The target is a thioredoxin family protein from Alicyclobacillus.

Target sequence: MLEEVEDSELQERLWKTDGPLVVFFHTPLCGTCKVGRKMLTVALAALPEVPSVACNLNAMPHWAQDWQISSVPCLLVVERLKVVERVYAFESAGHLFRVLQPYCS

Starting antibody Fv, with its heavy (H:) and light (L:) chains each numbered sequentially: VH: QVQLQESGPGLVKPSQTLSLTCTVSAYSISSGSIWNWIRQHPGKGLEWIGYIFSDGDTNYNPSLKSRVTISRDTSKNQFSLKLSSVTAADTAVYYCARLLILGALDSWGQGTTLTVSS VL: DIQMTQSPSSLSASVGDRVTITCRASQNIDNLLAWYQQKPGKVPKPLIYSASRLQSGVPSRFSGSGSGTDFTLTISSLQPEDVATYFCHQFDRKSATFGAGTKLELK

The two are predicted to dock like this:
């Protein structure tokens, strides 16, 4: 299950997570985000545990500029405060599984 | 906007423990960010002393680690520096400052001068 | 420990000049570098974060570039109010280090 976090907790998670952190950006009225969340949940259930969170981008507009997030849904993998994966076209749970598998260990 | 203010004794005798407090207003020290102590020796550059995380975890400059304790009091919205066994080499202006993880030391106190003298 | 080597230690320039200040890290720090301005008798003030991002309220004549180990602060057209000492600063979860500073003066 993806935990929903706010700005201050995302900053803390980014600082304290030693390996990759999966961040799913969405907004409340985004229908494609709801489908994307389901795909991501399925992919994460098929993978070894990897830290993951969901964030409402409407509540965090400065993150859009700082991480160059152009639309939602957006899946980022962040490692050492650097974006190492960026996905807008989720396509399928299988696609997300393949994108995320290298970061699980 | 977040404001930081240092307070402390100004003058401390050698071998004693320096105790400084940073009072934060308009932002909760428990809400996030990284809270830093930094000093500037006369005629020299800036030296990072250490920080305390919003949850209380600390990290210290290795050269000072044996003498430094940083702590917080969330009920007063304050974080503090203790530096033990001070010498004349510890004479400096001491700053507290907030670090944003995807930013910089964006808010600084005015600084407080500490002089170590008998 | 990460060492930050900042150069030059001082420089003089005329109003309107392009000014360049550099920092070199002893190991890769990605883009986790910030630049600060300290005017005489004042506290340091952030100019640039994440190597190249301009802090809010900072004039657009300031810019930053670089990643990895080599970083540059540029003032495109020097103004009299830019007389200051400039510091770079790196941080990660285990350390933070300032450069020694660059004192900028007007000719």
């Amino acid at each position: 299950m993806l935990e929903e976090v706010e700005d201050s907790e995302l900053q803390e998670r980014l600082w304290k997570t030693d390996g990759p952190l999966v961040v799913f950006f969405h907004t409340p009225l985004c229908g494609t985000c709801k489908v994307g969340r389901k795909m991501l949940t399925v992919a994460l259930a098929a993978l070894p545990e990897v830290p993951s969170v969901a964030c409402n981008l409407n509540a965090m507009p400065h993150w859009a500029q700082d991480w160059q997030i152009s639309s939602v849904p957006c899946l980022l993998v962040v490692e050492r405060l650097k974006v190492v994966e960026r996905v807008y076209a989720f396509e399928s749970a299988g696609h997300l599984f393949r994108v995320l598998q290298p970061y699980c260990s | 906007q977040v404001q930081l203010q240092e307070s402390g004794p100004g003058l401390v005798k050698p071998s004693q423990t320096l105790s400084l407090t940073c009072t934060v207003s308009a932002y909760s020290i428990s809400s996030g960010s990284i809270w830093n102590w930094i000093r500037q020796h006369p005629g020299k550059g800036l030296e990072w002393i250490g920080y305390i995380f919003s949850d209380g975890d600390t990290n210290y400059n290795p050269s000072l680690k044996s003498r430094v304790t940083i702590s917080r009091d969330t009920s007063k919205n304050q974080f503090s520096l203790k530096l033990s066994s001070v010498t004349a080499a510890d004479t400096a202006v001491y700053y507290c400052a907030r670090l944003l993880i995807l930013g910089a030391l964006d808010s600084w106190g005015q600084g407080t001068t500490l002089t170590v003298s008998s | 420990d990460i060492q930050m080597t900042q150069s030059p230690s001082s420089l003089s320039a005329s109003v309107g000049d392009r000014v360049t200040i550099t920092c070199r890290a002893s190991q890769n720090i990605d883009n986790l570098l910030a630049w600060y301005q300290q005017k005489p008798g004042k506290v340091p003030k952030p100019l640039i974060y994440s190597a190249s991002r301009l802090q809010s309220g900072v004039p657009s004549r300031f810019s930053g570039s670089g990643s990895g180990t080599d970083f540059t602060l540029t003032i495109s057209s020097l103004q009299p109010e830019d007389v200051a000492t400039y510091f770079c600063h790196q941080f990660d979860r285990k350390s933070a280090t300032f450069g020694a500073g660059t004192k900028l003066e007007l000719k």

All structures and binding changes here are a computational model's predictions, not observations.

## Variant 1

Q: How does L:F91T/L:R93Q, in CDR-L3, compare with the starting design?

A: It ranks lower. In the starting design, both residues pack against target W15, and L:R93 also hydrogen-bonds to the W15 and T17 backbone and salt-bridges D18 (unprefixed residues are the target's). The variant has no reliable pose, plausibly because it gives up an aromatic ring and a positive charge.

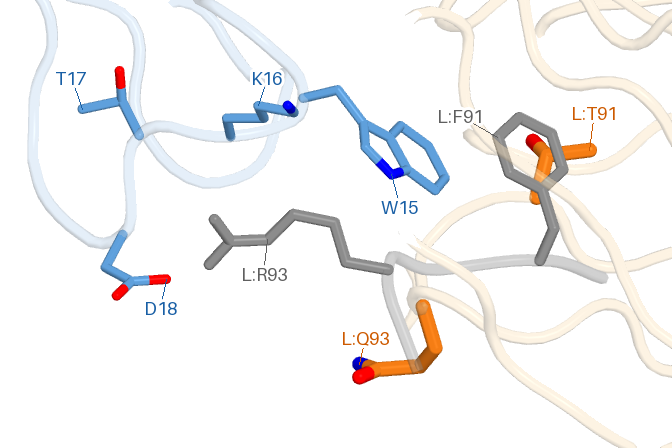
L:F91T/L:R93Q on the earlier pose near W15, T17 and D18, with old side chains gray, new ones orange and target residues blue. Each close-up shows one of several predicted models, with close polar atoms joined by dashes; the text counts only contacts that most of the models share.

## Variant 2

Q: What does H:I34L/H:I101V/L:F91R/L:D92N do in CDR-H1, CDR-H3 and CDR-L3?

A: It ranks higher and becomes the running best. H:L34 and H:V101 stay hydrophobic and keep their predecessors' packing on W15 and Q11, respectively. L:R91 and L:N92 only graze the target, while L:R93 gains contact with K16. A more positive CDR-L3 may suit nearby D18, but no single change can be credited.

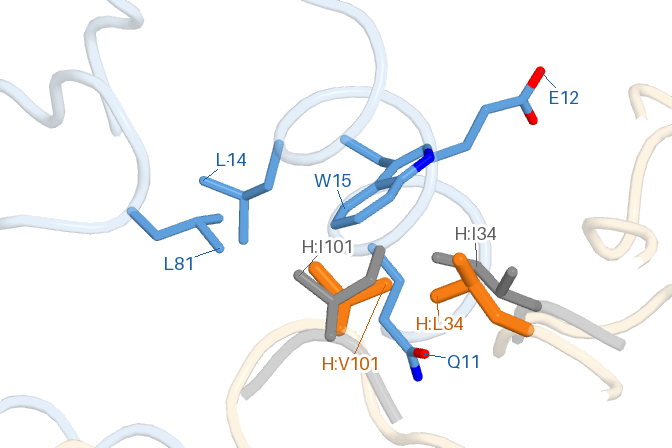
H:I34L and H:I101V beside Q11, L14 and W15.

## Variant 3

Q: How does H:G32A/L:Y49F, in CDR-H1 and the light framework, fare?

A: The pair is predicted to be damaging. H:A32 reaches S8, Q11 and E12, where glycine only brushed Q11. Without a hydroxyl, L:F49 rests against D66 instead of hydrogen-bonding to it. Hydrogen bonds from H:S33 to Q11 and H:Y51 to W15 also disappear, so the losses may outweigh the added packing.

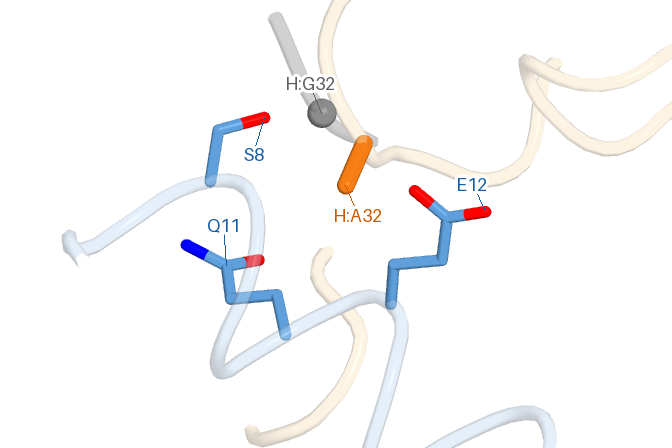
H:G32A beside S8, Q11 and E12.

## Variant 4

Q: What follows from H:G32Q/H:L102Y, in CDR-H1 and CDR-H3?

A: The variant ranks far lower. H:L102 had nestled against W63, W67 and L81, a hydrophobic patch well suited to leucine. Both replacements are bulkier and might crowd the interface, though no dependable pose shows this.

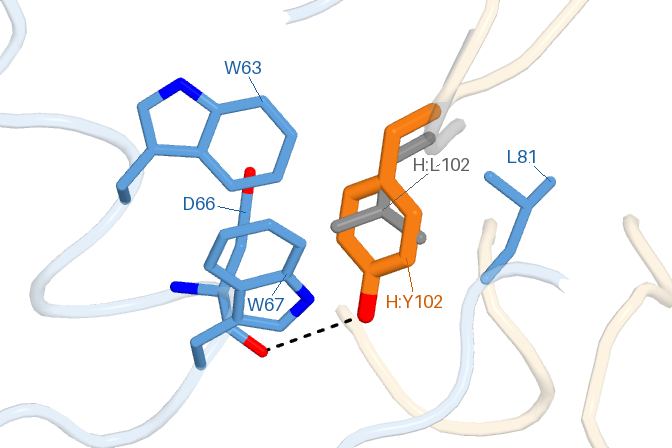
H:L102Y beside W63, W67 and L81.

## Variant 5

Q: Where does H:L99N/L:K94S, in CDR-H3 and CDR-L3, rank?

A: Higher, making it the running best. Neither position holds a steady target contact before or after, so any effect is probably indirect. The backbones of H:G32 and H:V101 gain hydrogen bonds to S8 and Q11, H:L100 packs on Q11, and an unfavorable approach between H:D55 and E12 disappears, although two other hydrogen bonds are lost.

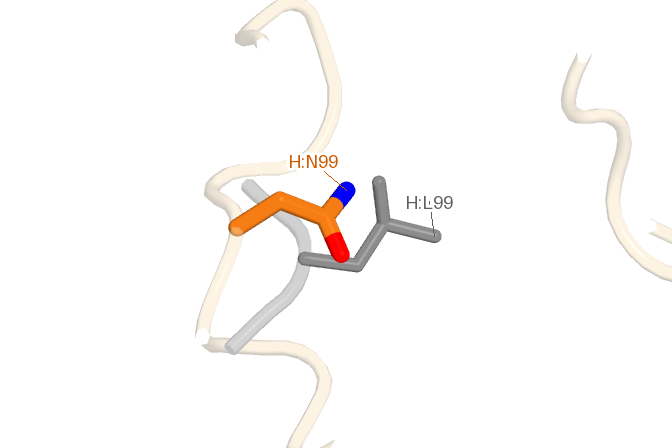
H:L99N, with no target residue close enough to draw.

## Variant 6

Q: How does H:G32S/H:L34Q/H:D55E/L:Y49K, spanning CDR-H1, CDR-H2 and the light framework, compare?

A: It is predicted to be severely damaging, and its placement is uncertain. The original residues bonded to S8, packed on W15, salt-bridged K16 and bonded to D66, respectively. Polar glutamine may cover W15 less well than leucine does.

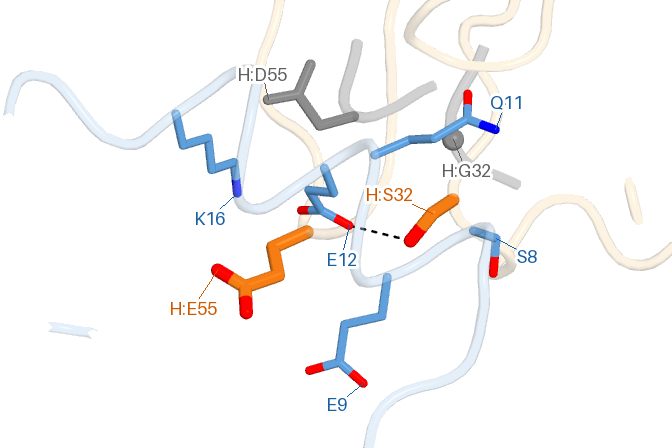
H:G32S and H:D55E near S8, E12 and K16.

## Variant 7

Q: What does H:S31G/H:D55N/L:R53H/L:R93E do across four loops?

A: It ranks much lower, with no trustworthy pose. H:S31 hardly touched the target, but L:R53 bonded to Q68, and H:D55 and L:R93 formed salt bridges with K16 and D18. Neutralizing one charge and reversing the other would remove both bridges and could repel D18.

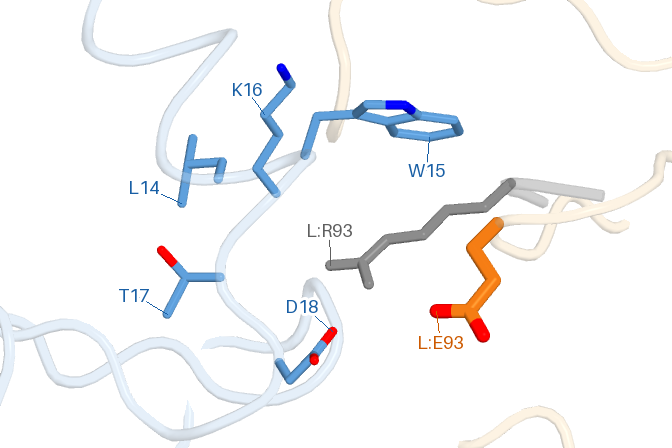
L:R93E beside W15, T17 and D18.

## Variant 8

Q: How does H:Y51I/H:F53L/H:L100Q/L:R53Y, in CDR-H2, CDR-H3 and CDR-L2, fare?

A: It ranks lower. Both aliphatic replacements still touch W15, perhaps less effectively than flat rings, and H:L53 no longer reaches K16. H:Q100 adds a hydrogen bond to Q11, but L:Y53 loses the one to Q68, and H:D55 again approaches the like-charged E12.

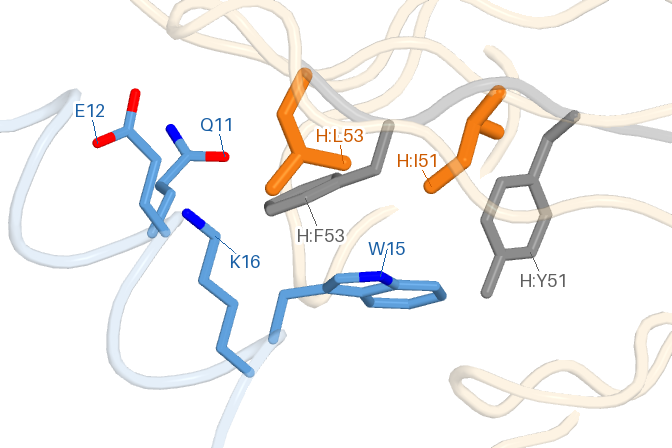
H:Y51I/H:F53L beside E12, W15 and K16.

## Variant 9

Q: What about H:Y51W/H:F53L/L:D30Q/L:L54Q, in CDR-H2, CDR-L1 and CDR-L2?

A: The model ranks it far lower and cannot place it reliably. The changes reshape two aromatics that lay against W15, remove the charge pairing L:D30 with K82, and replace a residue whose backbone bonded to Q65. Their separate effects are unresolved.

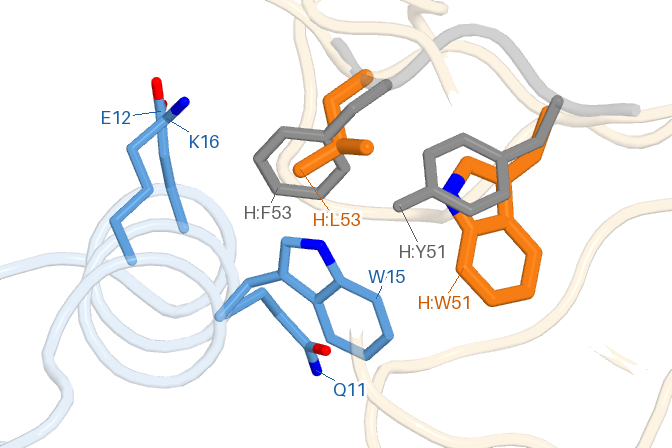
H:Y51W/H:F53L near E12, W15 and K16.

## Variant 10

Q: How does H:S30Q/H:L34T/H:V101E/L:D30L, in CDR-H1, CDR-H3 and CDR-L1, compare?

A: It is predicted to be highly damaging, and no clear pose emerges. H:V101 sat among Q11, L14, W15 and L81, a largely nonpolar setting where burying a charge is probably costly. The variant also shrinks H:L34 beside W15 and forfeits the K82 salt bridge.

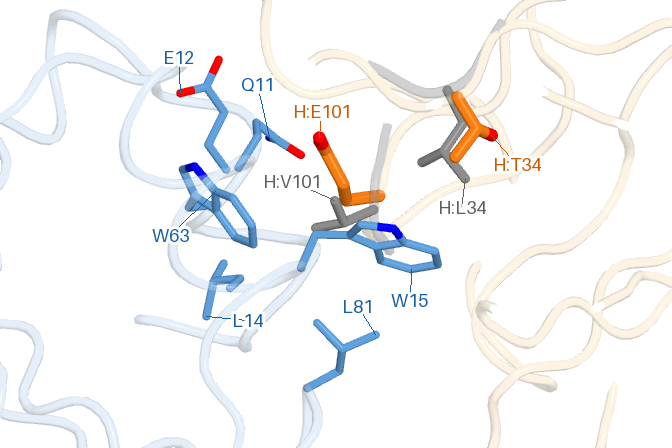
H:V101E and H:L34T on the earlier pose near L14, W15 and L81.

## Variant 11

Q: What follows from H:V101T/L:R93S, in the two CDR3 loops?

A: A far lower rank, without a credible pose. Threonine resembles valine in shape but brings a hydroxyl to a hydrophobic spot. Serine lacks the reach and charge with which L:R93 engaged D18 and the L14, W15 and T17 backbone. Either could be responsible.

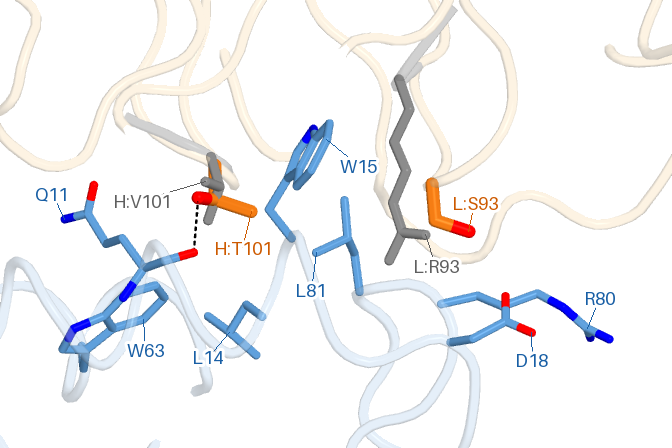
H:V101T and L:R93S near L14, W15, D18 and L81.

## Variant 12

Q: Where does H:L34I/H:L102Y/L:R91T/L:N92D, in CDR-H1 and both CDR3 loops, rank?

A: Far below the running best. H:I34 loses steady contact with W15, although isoleucine made that contact in the starting design. H:Y102 trades W67 for Q11 and W15, and H:V101 loses L14, suggesting that the larger ring disturbs hydrophobic packing. Both light-chain positions still only skim W15.

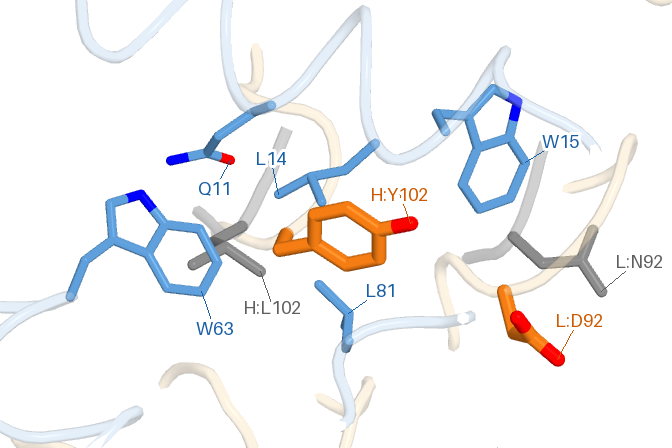
H:L102Y and L:N92D near W15, W63 and L81, with the old binder laid onto the new pose.

## Variant 13

Q: How does H:G32Y/L:R53L, in CDR-H1 and CDR-L2, fare?

A: It is predicted to be damaging. H:Y32 packs on S8 and Q11 without glycine's backbone bond to S8. L:L53 touches D66 and Q68 but cannot keep arginine's hydrogen bond to Q68. Nonpolar contact may be a poor exchange at these polar sites.

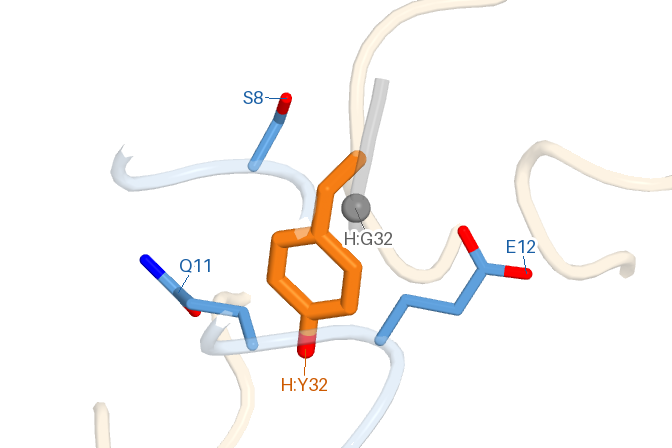
H:G32Y beside S8, Q11 and E12.

## Variant 14

Q: What does H:G32P/H:Y51D/H:F53S/H:L100F do across the heavy-chain loops?

A: It ranks far lower, and the binder shifts. H:P32 touches S8 without bonding to it, while H:F100 contacts S8 in place of Q11. Small, polar H:D51 and H:S53 lose steady target contact, and H:L34 also leaves W15. Uncovering that tryptophan is a likely cost.

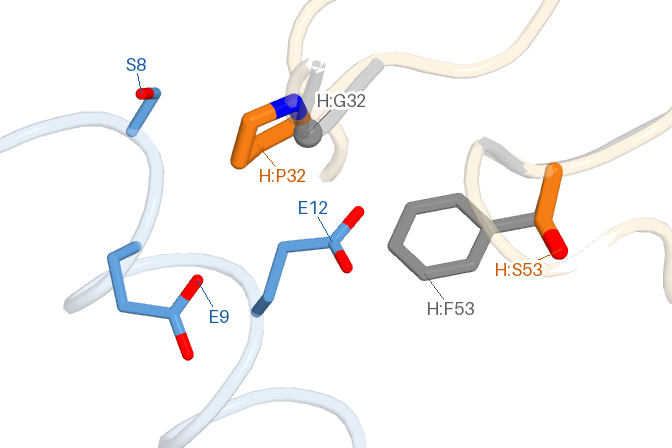
H:G32P and H:F53S near S8 and E12, with the old binder laid onto the new pose.

## Variant 15

Q: How does H:G32H/H:V101P/H:L102I/L:R93P, in CDR-H1 and both CDR3 loops, compare?

A: The set is predicted to be very damaging, and the pose moves. H:H32 gains a hydrogen bond to E12, but H:P101 loses L14 and L81, and H:I102 loses W63 and W67. L:P93 still packs on W15, without arginine's hydrogen bonds or salt bridge. Two anchors thus appear weakened together.

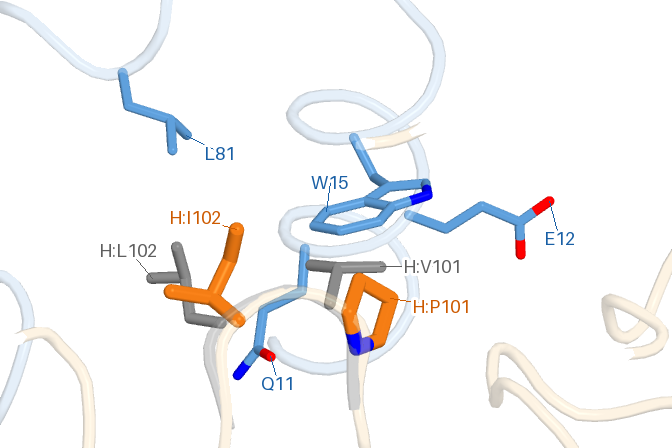
H:V101P/H:L102I near Q11, W15 and L81, with the old binder laid onto the new pose.

## Variant 16

Q: What about H:F53Y/H:V101R/L:Y49L/L:R93N, in three loops and the light framework?

A: It ranks much lower, with its pose unresolved. Arginine is probably too large and polar for H:V101's niche, and asparagine cannot salt-bridge D18. The changes facing W15 (H:F53Y) and D66 (L:Y49L) cannot be judged separately.

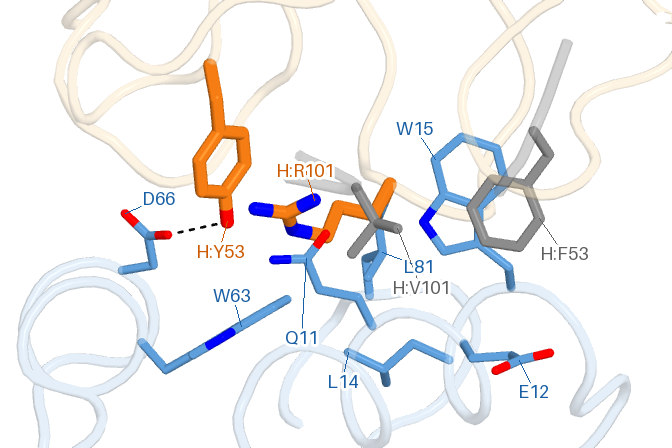
H:V101R and H:F53Y near E12, L14, W15 and L81.

## Variant 17

Q: Where does H:G32Y/H:L102I/L:Y49F/L:N92I, also in three loops and the light framework, rank?

A: Far lower, and no convincing pose is found. Tyrosine adds bulk where glycine bonded to S8, and isoleucine's different branching may fit W63 and W67 poorly. L:Y49F removes the hydroxyl facing D66, while L:N92 had little contact to lose.

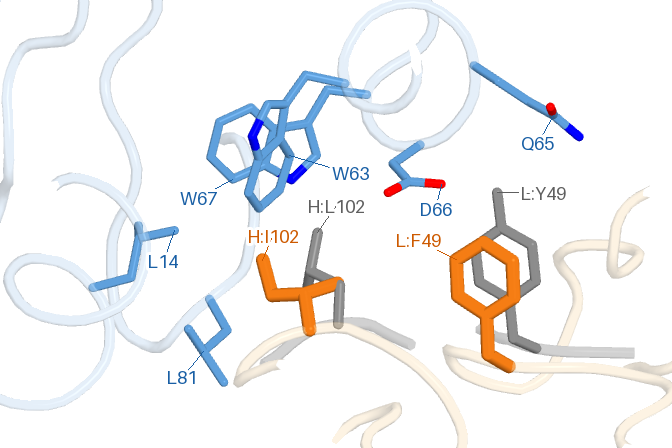
H:L102I and L:Y49F near W63, D66, W67 and L81.

## Variant 18

Q: How does L:Y49F/L:R53Q, in the light framework and CDR-L2, fare?

A: It is predicted to be advantageous and becomes the running best. Both residues give up hydrogen bonds, to D66 and Q68 respectively, and now pack on W67, while H:L102 extends to L14 and V78. Better hydrophobic burial may outweigh those losses and that of the salt bridge from H:D57 to K16. L:Y49F also appeared in lower-ranking variants, so its value may depend on the accompanying changes.

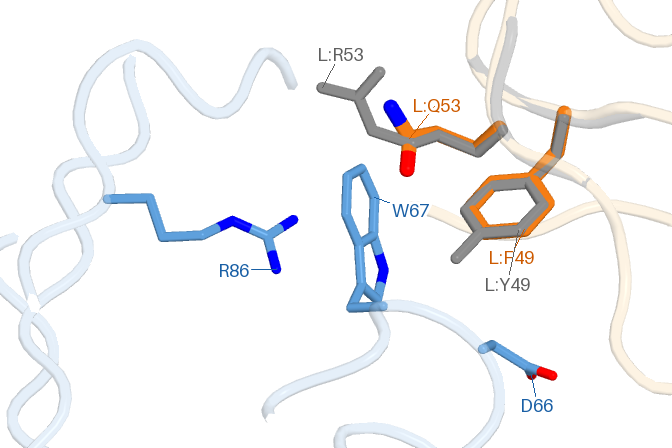
L:Y49F/L:R53Q near D66, W67 and R86, with the old binder laid onto the new pose.

## What the predictions favor

The best design overall combines variants 2, 5 and 18, ranks far above the start and has a confidently predicted interface.

Final sequence: VH: QVQLQESGPGLVKPSQTLSLTCTVSAYSISSGSLWNWIRQHPGKGLEWIGYIFSDGDTNYNPSLKSRVTISRDTSKNQFSLKLSSVTAADTAVYYCARNLVLGALDSWGQGTTLTVSS VL: DIQMTQSPSSLSASVGDRVTITCRASQNIDNLLAWYQQKPGKVPKPLIFSASQLQSGVPSRFSGSGSGTDFTLTISSLQPEDVATYFCHQRNRSSATFGAGTKLELK

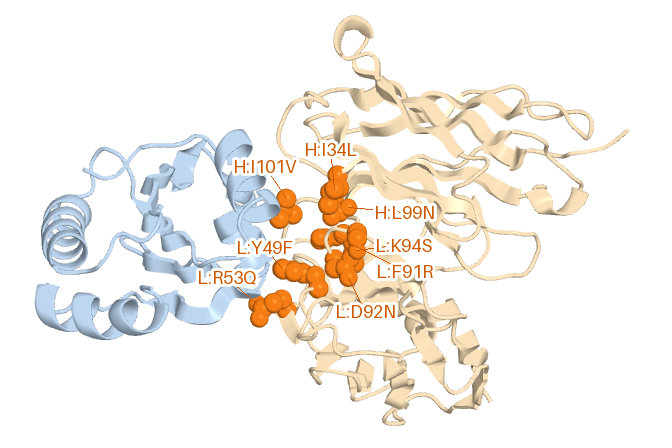
The final complex, with the target pale blue, the binder pale orange and changed side chains as orange spheres.

Because every variant combines changes, preferences at single positions are inferences. The predictions favor surrounding helical W15 with aromatic H:Y51 and H:F53, aliphatic H:L34 and small, nonpolar H:V101. Leucine at H:102 suits the patch formed by L14, W63, W67, V78 and L81, with L:F49 and L:Q53 adding cover on W67.

Around this core, they favor arginine at L:93 for D18 and the neighboring backbone, aspartate at H:55 for K16, and glycine at H:32 against S8. Every variant replacing one of these three ranks lower. They also argue against polar or charged residues at H:101, tyrosine or isoleucine at H:102, and stripping the aromatic rings from around W15.